User: The target is a DUF6795 domain-containing protein from Rheinheimera, and the sequence here may be just one domain of it. The binder is a nanobody of 113 residues. What does the site look like?
Target sequence: MFSWFKKYDVHLSPAVRGTVLLDGKPLANAVVSRELHYDKEYVDRTSTDSDGNFSFPEKNIRSRKPGGLAEMRTRQVIVVQHQQKNYLLWYLTTSSIAPQQAIVQRLSSLNCDLTNDEQEHVFSNIEKPDFPHSTFSICRWAD
Starting nanobody sequence: QVQLQESGGGLVQPGGSLRLSCAASGTIISVRDFGWYRQAPGKERELVASITRSGSINYAESVEGRFTISRDNVKNTLYLQMNSLKPEDTAMYYCRDLMYLSWGQGTQVTVSS

Structure prediction before any mutation:
């Protein structure tokens, strides 16, 4: 009884920093949308600046859902719109309600040229090494 | 370009059934995550069913046991079977490619006597 009244801190997304290019040149004034789904959808939008840079703040919520019977997952999506077409900058789902170090690191440095092909990027999960992270993205990371 | 075309909506009595379809082009349903959303008048759009590329399915509590999401990978088509319909299910229904945040035009479902 008491556990289903409890609220938990749920980390939906770390702070995001990124750059959007079109064929190597900064893409200014492009609308970037972040959509986070856990118990409902949380949406925010920003625009790229003259250097093609954008950012989003960290997003955390308070929720009773972690105390419930159903397994909950967070879906993280970031897209940029150009000429009425959406380009995928980040797509990842996770069952963690805490920050995950590799995700924090990758979301701090999105480098995204709209001419890139979308790819699946598999990367190490520091907190659970047996369960690598996977994201779909046109972005690229050094190394 | 992703294009999504919903069909199968209509007027139905309480307790009735409808099957919604979403024909997709510019995206491949079997290798992406898809969902059905609905938007009732004056309400926000809400996710009612999703299916991941691996085949994992989730339903909103309000429709679980009554709605079934499925896909036909040959026809590249997503389905929503809606049974035991209630007036509360009245809404515009949209399919969506969850990875591009792409919306269809929607199909109206109206449940009333």
């Amino acid at each position: 009884m008491f556990s289903w009244f409890k609220k938990y801190d749920v980390h939906l997304s770390p702070a995001v920093r990124g750059t959007v290019l079109l064929d190597g040149k900064p893409l200014a004034n492009a609308v970037v949308s972040r959509e986070l789904h856990y118990d409902k959808e949380y949406v925010d939008r920003t625009s790229t600046d003259s250097d093609g840079n954008f950012s989003f703040p960290e997003k955390n919520i308070r929720s009773r859902k972690p105390g419930g019977l159903a397994e909950m997952r967070t879906r993280q999506v970031i897209v940029v719109q150009h000429q009425q077409k959406n380009y995928l900058l980040w797509y990842l789902t996770t069952s963690s309600i805490a920050p995950q170090q590799a995700i924090v690191q990758r979301l701090s440095s999105l480098n995204c040229d709209l001419t890139n092909d979308e790819q699946e990027h598999v990367f190490s999960n520091i907190e659970k090494p047996d369960f690598p992270h996977s994201t779909f993205s046109i972005c690229r990371w050094a190394d | 370009q992703v294009q999504l075309q919903e069909s199968g909506g209509g007027l139905v009595q309480p307790g009735g059934s409808l099957r919604l379809s979403c024909a997709a082009s510019g995206t491949i349903i079997s290798v992406r995550d898809f969902g059905w959303y609905r938007q009732a008048p004056g309400k926000e759009r809400e996710l009612v069913a999703s299916i991941t590329r691996s085949g994992s399915i989730n339903y909103a509590e309000s429709v679980e046991g009554r709605f079934t999401i499925s896909r036909d990978n040959v026809k590249n088509t997503l389905y929503l079977q809606m049974n035991s319909l209630k007036p509360e299910d009245t809404a515009m229904y949209y399919c969506r490619d969850l990875m591009y945040l792409s919306w269809g035009q929607g199909t109206q479902v109206t449940v009333s006597s």

Expert: Numbering runs sequentially along each chain, so it doesn't follow an antibody scheme. The site lies mostly on the target's strands and mixes three kinds of surface. E35, E41 and E118 are acidic, R73, R75, K65 and K85 are basic, and V77, V79, L88, Y91 and F136 offer greasy or aromatic contact.

In the starting nanobody, CDR3 spans much of this. R96 forms salt bridges with the target's E35 and E41, L101 sits against E35, V77 and V79, and M99 covers L88, Y91 and F136. Y100 contacts L88 and E118, and its backbone hydrogen-bonds to N86. From CDR1, R32 pairs with E118 and D33 hydrogen-bonds to Y91. Framework residue Y37 hydrogen-bonds to E41 and R75.

User: How far can the effects be trusted?

Expert: Structures and effects alike are computed: each effect is a structure prediction model's judgement of the interface, and no experiment has confirmed any of them. Each design is compared with the parent, meaning the best design so far.

User: The first design makes three CDR1 substitutions: S30->K, R32->A and D33->E. S30 touches nothing on the target, R32 holds its salt bridge with E118, and D33 contacts Y91. What happens?

Expert: The design is predicted to be beneficial, so all three substitutions carry forward. A32 loses the bridge to E118, and K30 finds no steady partner. E33 keeps the hydrogen bond to Y91 and adds salt bridges with R73 and R75. A likely reason is that E33, longer than D33 but equally negative, reaches the two arginines, though the three changes aren't separated.

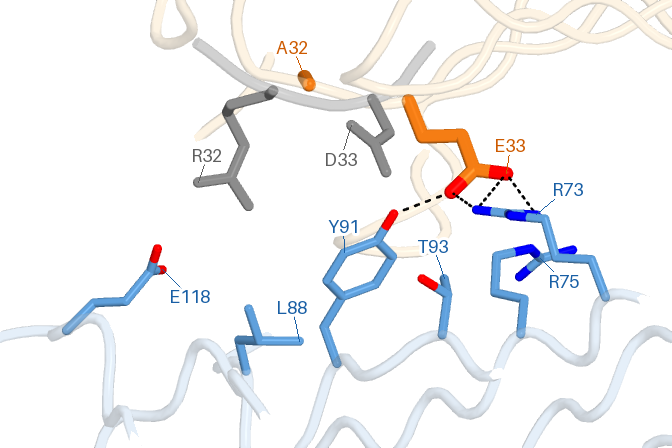
Close-up of D33->E and R32->A, with the old side chains in gray, the new ones in orange and target residues including R73, R75, Y91 and E118 in blue. These views use one predicted model apiece and draw its polar contacts as dashes; the text follows the consensus of the predictions, so the two can differ.

User: From that parent, take S56->T and N58->P in CDR2 with Y100->V in CDR3. S56 only grazes the target's E71 and N58 makes no contact, while Y100 touches L88 and E118. How does this fare?

Expert: It is predicted to bind much more weakly, and the parent stays. V100 keeps the backbone hydrogen bond to N86 but loses the side-chain contacts with L88 and E118. T56 and P58 contact nothing, and E33 loses its bridge to R73. V100 is smaller and has no polar group to offer E118, which may explain part of the loss.

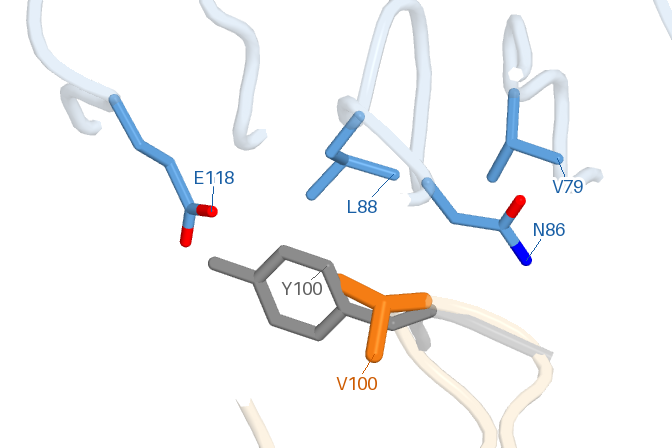
Close-up of Y100->V, with target residues V79, N86, L88 and E118.

User: Now T52->I in CDR2 and L101->I in CDR3. T52 rests on the target's R73, and L101 contacts E35, V77 and V79.

Expert: This pair is predicted to be strongly deleterious and isn't kept. I101 still covers V77 and V79 but no longer E35, and I52 has only a marginal contact with R73. Elsewhere, E33 loses its salt bridges with both R73 and R75. Losing those charge pairs is a plausible cause, but the design can't say which substitution is responsible.

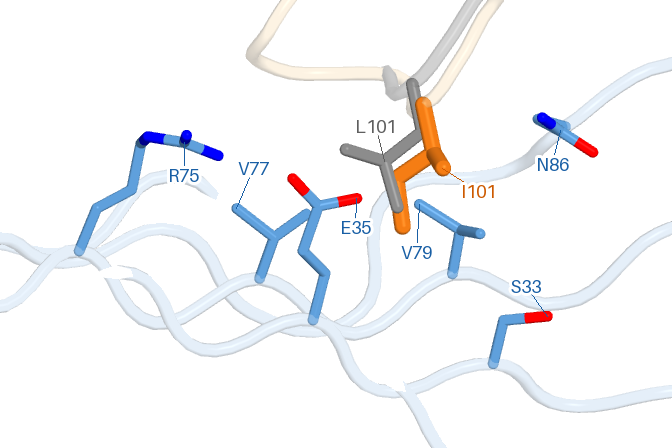
Close-up of L101->I, with target residues including E35, V77 and V79.

User: What about E33->D in CDR1 together with S54->R in CDR2? E33 bridges R73 and R75 and hydrogen-bonds to Y91; S54 has no contact.

Expert: The prediction is again much weaker binding than the parent's. D33 retains Y91 but gives up both salt bridges, and R54 reaches nothing. The shorter acid probably can't reach the arginines, which fits the first design, where the opposite exchange came with those bridges. R54 might contribute too, by adding positive charge to a site that already has several basic residues.

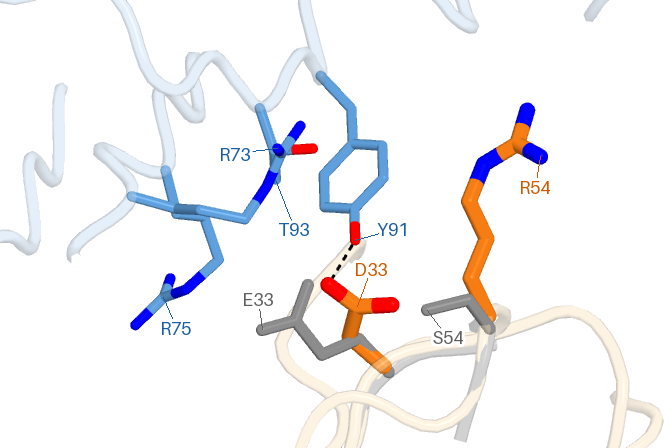
Close-up of E33->D and S54->R, with target residues R73, R75, Y91 and T93.

User: Next, three CDR3 substitutions at once: R96->F, L98->G and L101->K. In the parent, R96 pairs with E35 and E41, L98 lies against R75 and hydrogen-bonds to it through its backbone, and L101 covers E35, V77 and V79.

Expert: Predicted binding falls sharply, and the parent is unchanged. The model doesn't settle on a trustworthy placement for this variant, so its new contacts can't be read. The substitutions do remove a positive charge that faced two acids and put a charged side chain where a greasy one met V77 and V79, and either could hurt.

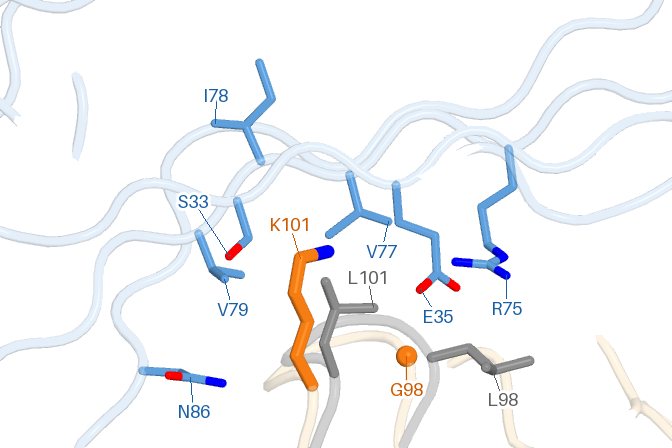
Close-up of L101->K and L98->G, with the variant laid onto the parent's pose and target residues including E35, R75, V77 and V79.

User: Then S56->D in CDR2 with Y100->R in CDR3. S56 still only grazes E71, and Y100 still contacts L88 and E118.

Expert: This design is predicted to bind more tightly than the parent, so D56 and R100 carry forward. R100 keeps the backbone hydrogen bond to N86 and forms a salt bridge with E118, while D56 has no steady contact. Some packing disappears: Q1 from K85, T52 from R73 and R53 from Y91. The new pairing of opposite charges at E118 is the likeliest gain, although D56 arrived alongside it.

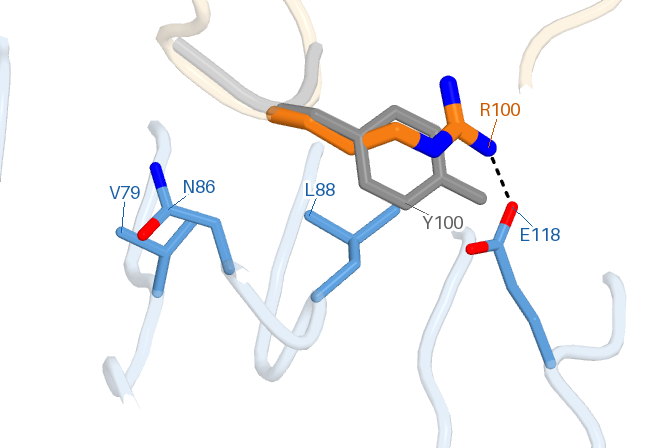
Close-up of Y100->R, with target residues V79, N86, L88 and E118.

User: With those in the parent, try I28->M and I29->S in CDR1 plus N58->W in CDR2. None of the three original residues has a steady target contact.

Expert: The combination is predicted to be neutral, and the parent stays. W58 now lies against the target's H37, and framework residue E61 gains a salt bridge with K65. Against that, R53 leaves F136 and L98 loses its backbone hydrogen bond to R75. Gains and losses may simply offset each other.

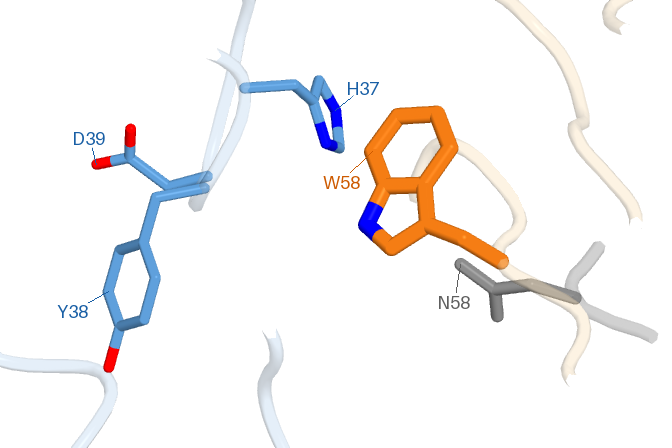
Close-up of N58->W, with target residues H37, Y38 and D39.

User: How about R53->P in CDR2 with L101->S and S102->Y in CDR3? R53 sits on F136, L101 covers E35, V77 and V79, and S102 only brushes N86.

Expert: It is predicted to be deleterious, so nothing is kept. Y102 packs against N86 and its side chain hydrogen-bonds to that residue's backbone, while S101 hydrogen-bonds to N86 through its own backbone. But S101 no longer covers E35, V77 and V79, and P53 has just a slight contact with Y91. A small polar side chain is a poor match for two valines, which may outweigh the new hydrogen bonds.

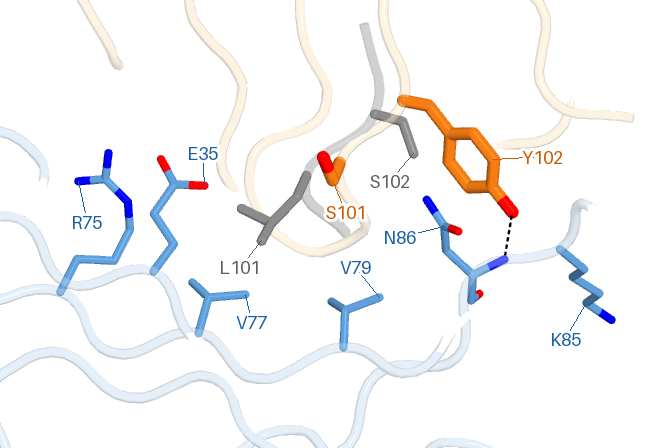
Close-up of L101->S and S102->Y, with target residues including E35, V77, V79 and N86.

User: Now I29->S and V31->I in CDR1 with R53->D in CDR2. Only R53 has a steady contact, with F136.

Expert: Little changes: the design is predicted to be neutral, and the parent remains. D53 touches nothing, but K30 takes up contact with F136, A32 reaches Y91 and Q1 returns to K85. S29 comes only marginally near E118. Contact with F136 seems replaceable, since K30 covers it when R53 is gone.

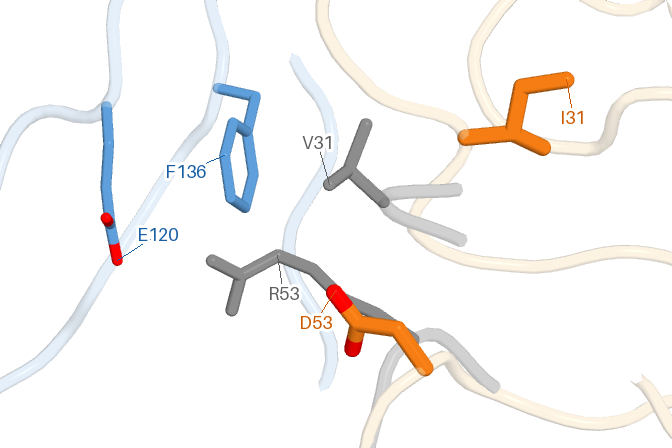
Close-up of R53->D and V31->I, with target residues E120 and F136.

User: I29->S again, this time with S54->E and N58->W in CDR2. The three original residues have no steady contacts.

Expert: Another neutral prediction, so the parent holds. W58 packs on H37 as before, while S29 and E54 find no partner. A32 gains Y91, but R96 loses its bridge to E41 and R53 its contact with F136. The aromatic contact at H37 may be balanced by those losses.

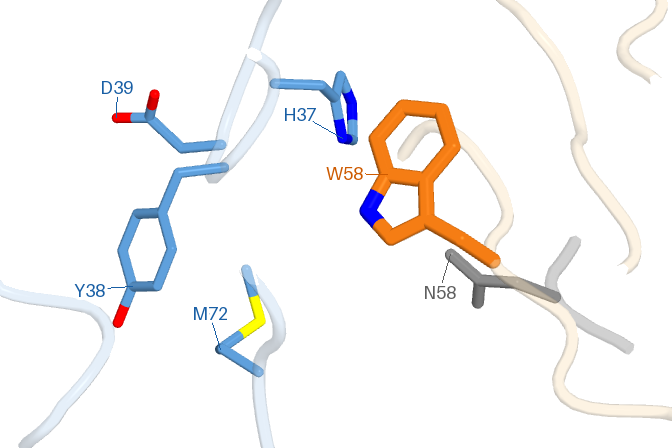
Close-up of N58->W, with target residues H37, Y38, D39 and M72.

User: And with only I29->S and N58->W, neither original residue having a steady target contact?

Expert: That smaller set is also predicted to be neutral and isn't carried forward. W58 again meets H37, S29 remains without contact, and A32 touches both Y91 and F136. L98 loses its backbone hydrogen bond to R75. Since adding S54->E to this pair also gave a neutral result, E54 has no visible effect in this setting.

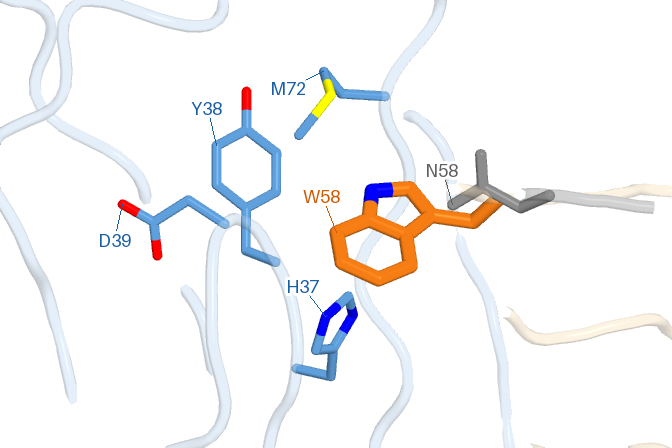
Close-up of N58->W, with target residues H37, Y38, D39 and M72.

User: Back to CDR3: L98->I and L101->P. L98 packs on R75 and hydrogen-bonds to it through its backbone; L101 covers E35, V77 and V79.

Expert: The design is predicted to bind far more weakly, leaving the parent in place. I98 still packs on R75 without the backbone hydrogen bond. P101 touches V79 and N86 but loses E35 and V77. R96 also drops its bridge to E41, and R53 leaves F136. The reduced greasy contact at position 101 is one probable contributor among several.

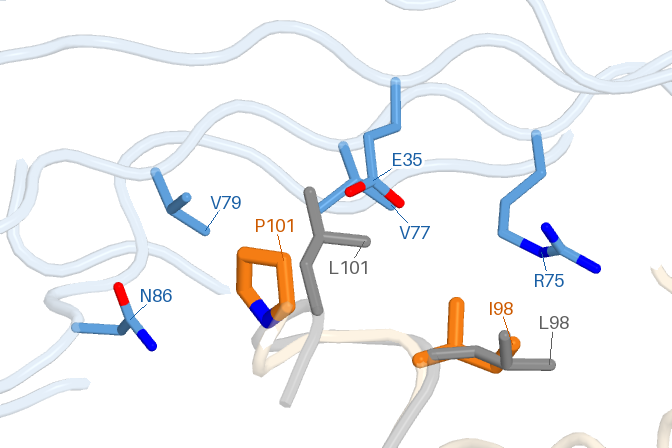
Close-up of L101->P and L98->I, with target residues including E35, R75, V77, V79 and N86.

User: What if CDR3 takes R96->T and L101->F? R96 bridges E35 and E41 and lies close to the like-charged R75, while L101 keeps its usual three contacts.

Expert: Predicted binding is much weaker, and neither substitution is kept. F101 covers the same E35, V77 and V79, but T96 has no steady contact. Y37 gains a hydrogen bond to E35, which doesn't rescue the design. Loss of the positive charge facing E35 and E41 is the most plausible reason, though F101 isn't tested alone.

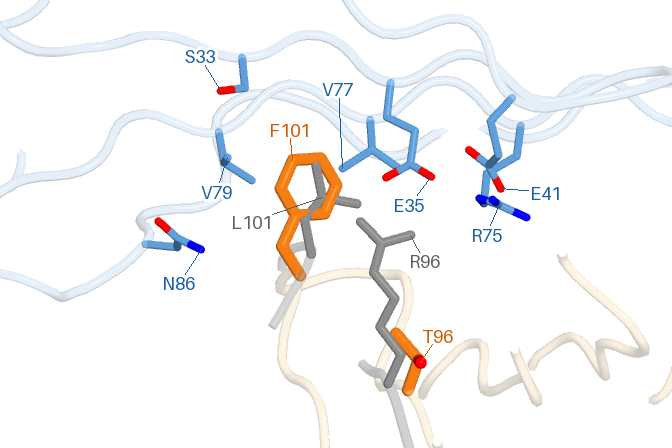
Close-up of L101->F and R96->T, with target residues including E35, E41, R75, V77 and V79.

User: Next come I29->S, R53->D and N58->W together. R53 contacts F136; the other two have no steady contact.

Expert: This one is predicted to be neutral, and the parent stays. W58 packs on H37, E61 bridges K65, and A32 reaches Y91. D53 and S29 touch nothing, and L98 loses its backbone hydrogen bond to R75. The added contacts may only make up for those lost.

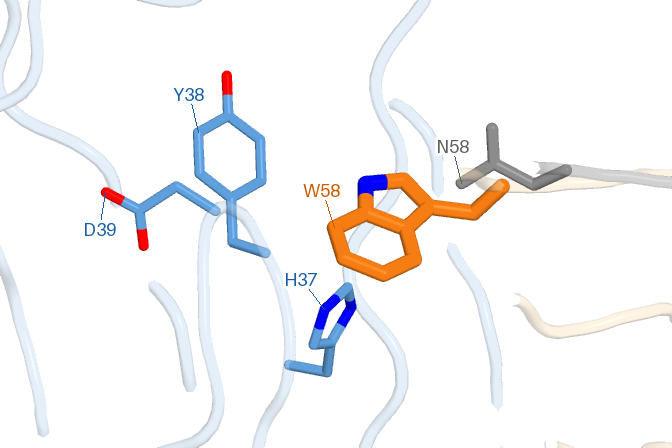
Close-up of N58->W, with target residues H37, Y38 and D39.

User: And V31->I with R53->D and N58->W? Again, only R53 starts with a steady contact, on F136.

Expert: This combination is predicted to be beneficial, so I31, D53 and W58 join the parent. W58 packs on H37, K30 covers F136, A32 reaches Y91 and E33 packs on R75. I31 and D53 have no steady contact. Compared with the previous design, it has V31->I instead of I29->S, but the contacts don't clearly explain why that exchange should matter.

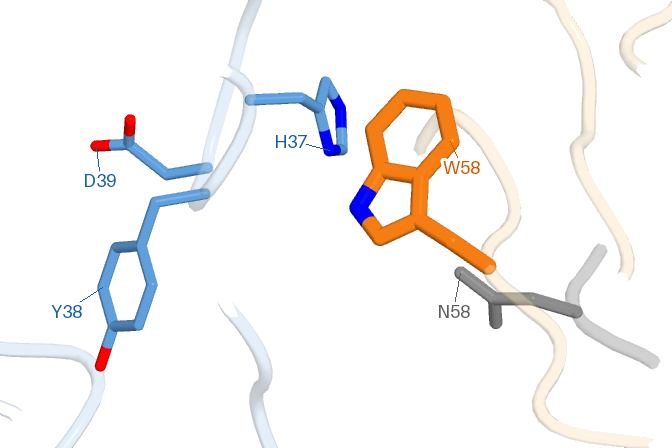
Close-up of N58->W, with target residues H37, Y38 and D39.

User: From this parent, consider R96->K, M99->V and L101->Y in CDR3. R96 bridges E35, M99 covers L88, Y91 and F136, and L101 covers E35, V77 and V79 while its backbone hydrogen-bonds to N86.

Expert: The trio is predicted to be strongly deleterious, and the parent stands. K96 keeps the bridge to E35, and Y101 keeps all three packing contacts and adds a hydrogen bond to E35. However, V99 loses F136, and the backbone hydrogen bond to N86 disappears. The smaller V99 may cover less of the greasy surface, but the contacts don't fully account for so large a drop.

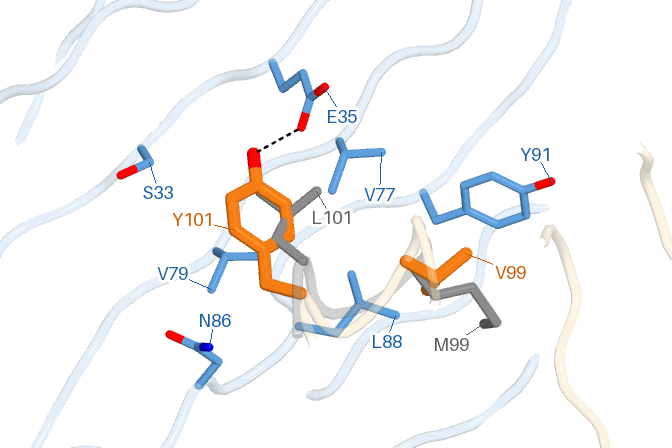
Close-up of L101->Y and M99->V, with target residues including E35, V77, V79, L88 and Y91.

User: Which design ends up best, and how does it differ from the start?

Expert: The best is the parent that gained I31, D53 and W58. It carries S30->K, V31->I, R32->A, D33->E, R53->D, S56->D, N58->W and Y100->R, and is predicted to bind far more tightly than the starting nanobody.
Final nanobody sequence: QVQLQESGGGLVQPGGSLRLSCAASGTIIKIAEFGWYRQAPGKERELVASITDSGDIWYAESVEGRFTISRDNVKNTLYLQMNSLKPEDTAMYYCRDLMRLSWGQGTQVTVSS

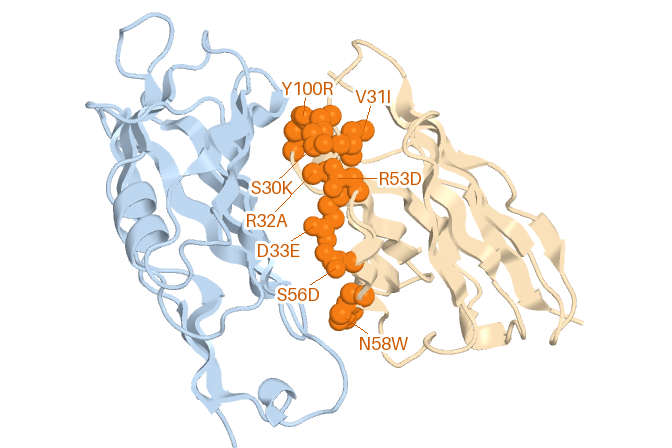
The whole final complex, with the target in pale blue, the binder in pale orange and the side chains that differ from the start as orange spheres.

User: So what does this target want from a binder?

Expert: The predictions favor charges matched to their partners around a greasy center. At position 33, a long acid suits R75 and Y91: E33 came in with a gain, and the return to D33 came with a large loss. At 100, R fits the acidic E118, whereas V accompanied a large loss. At 96, keep R facing E35; F, T and even K all appeared in much weaker designs, though never alone.

Position 101 favors L against V77 and V79. I, K, S, P, F and Y all came with predicted losses, always beside other substitutions, so the pattern is suggestive rather than proven. M99 covers L88, Y91 and F136 and is best left alone, on thinner evidence.

The edge is more forgiving. W58 gives H37 an aromatic partner, but its designs were neutral until it was combined with I31 and D53. R53 can become D without a predicted penalty in the sets tried. Avoid shortening E33, removing the positive charge at 96, or putting small polar or charged side chains at 101.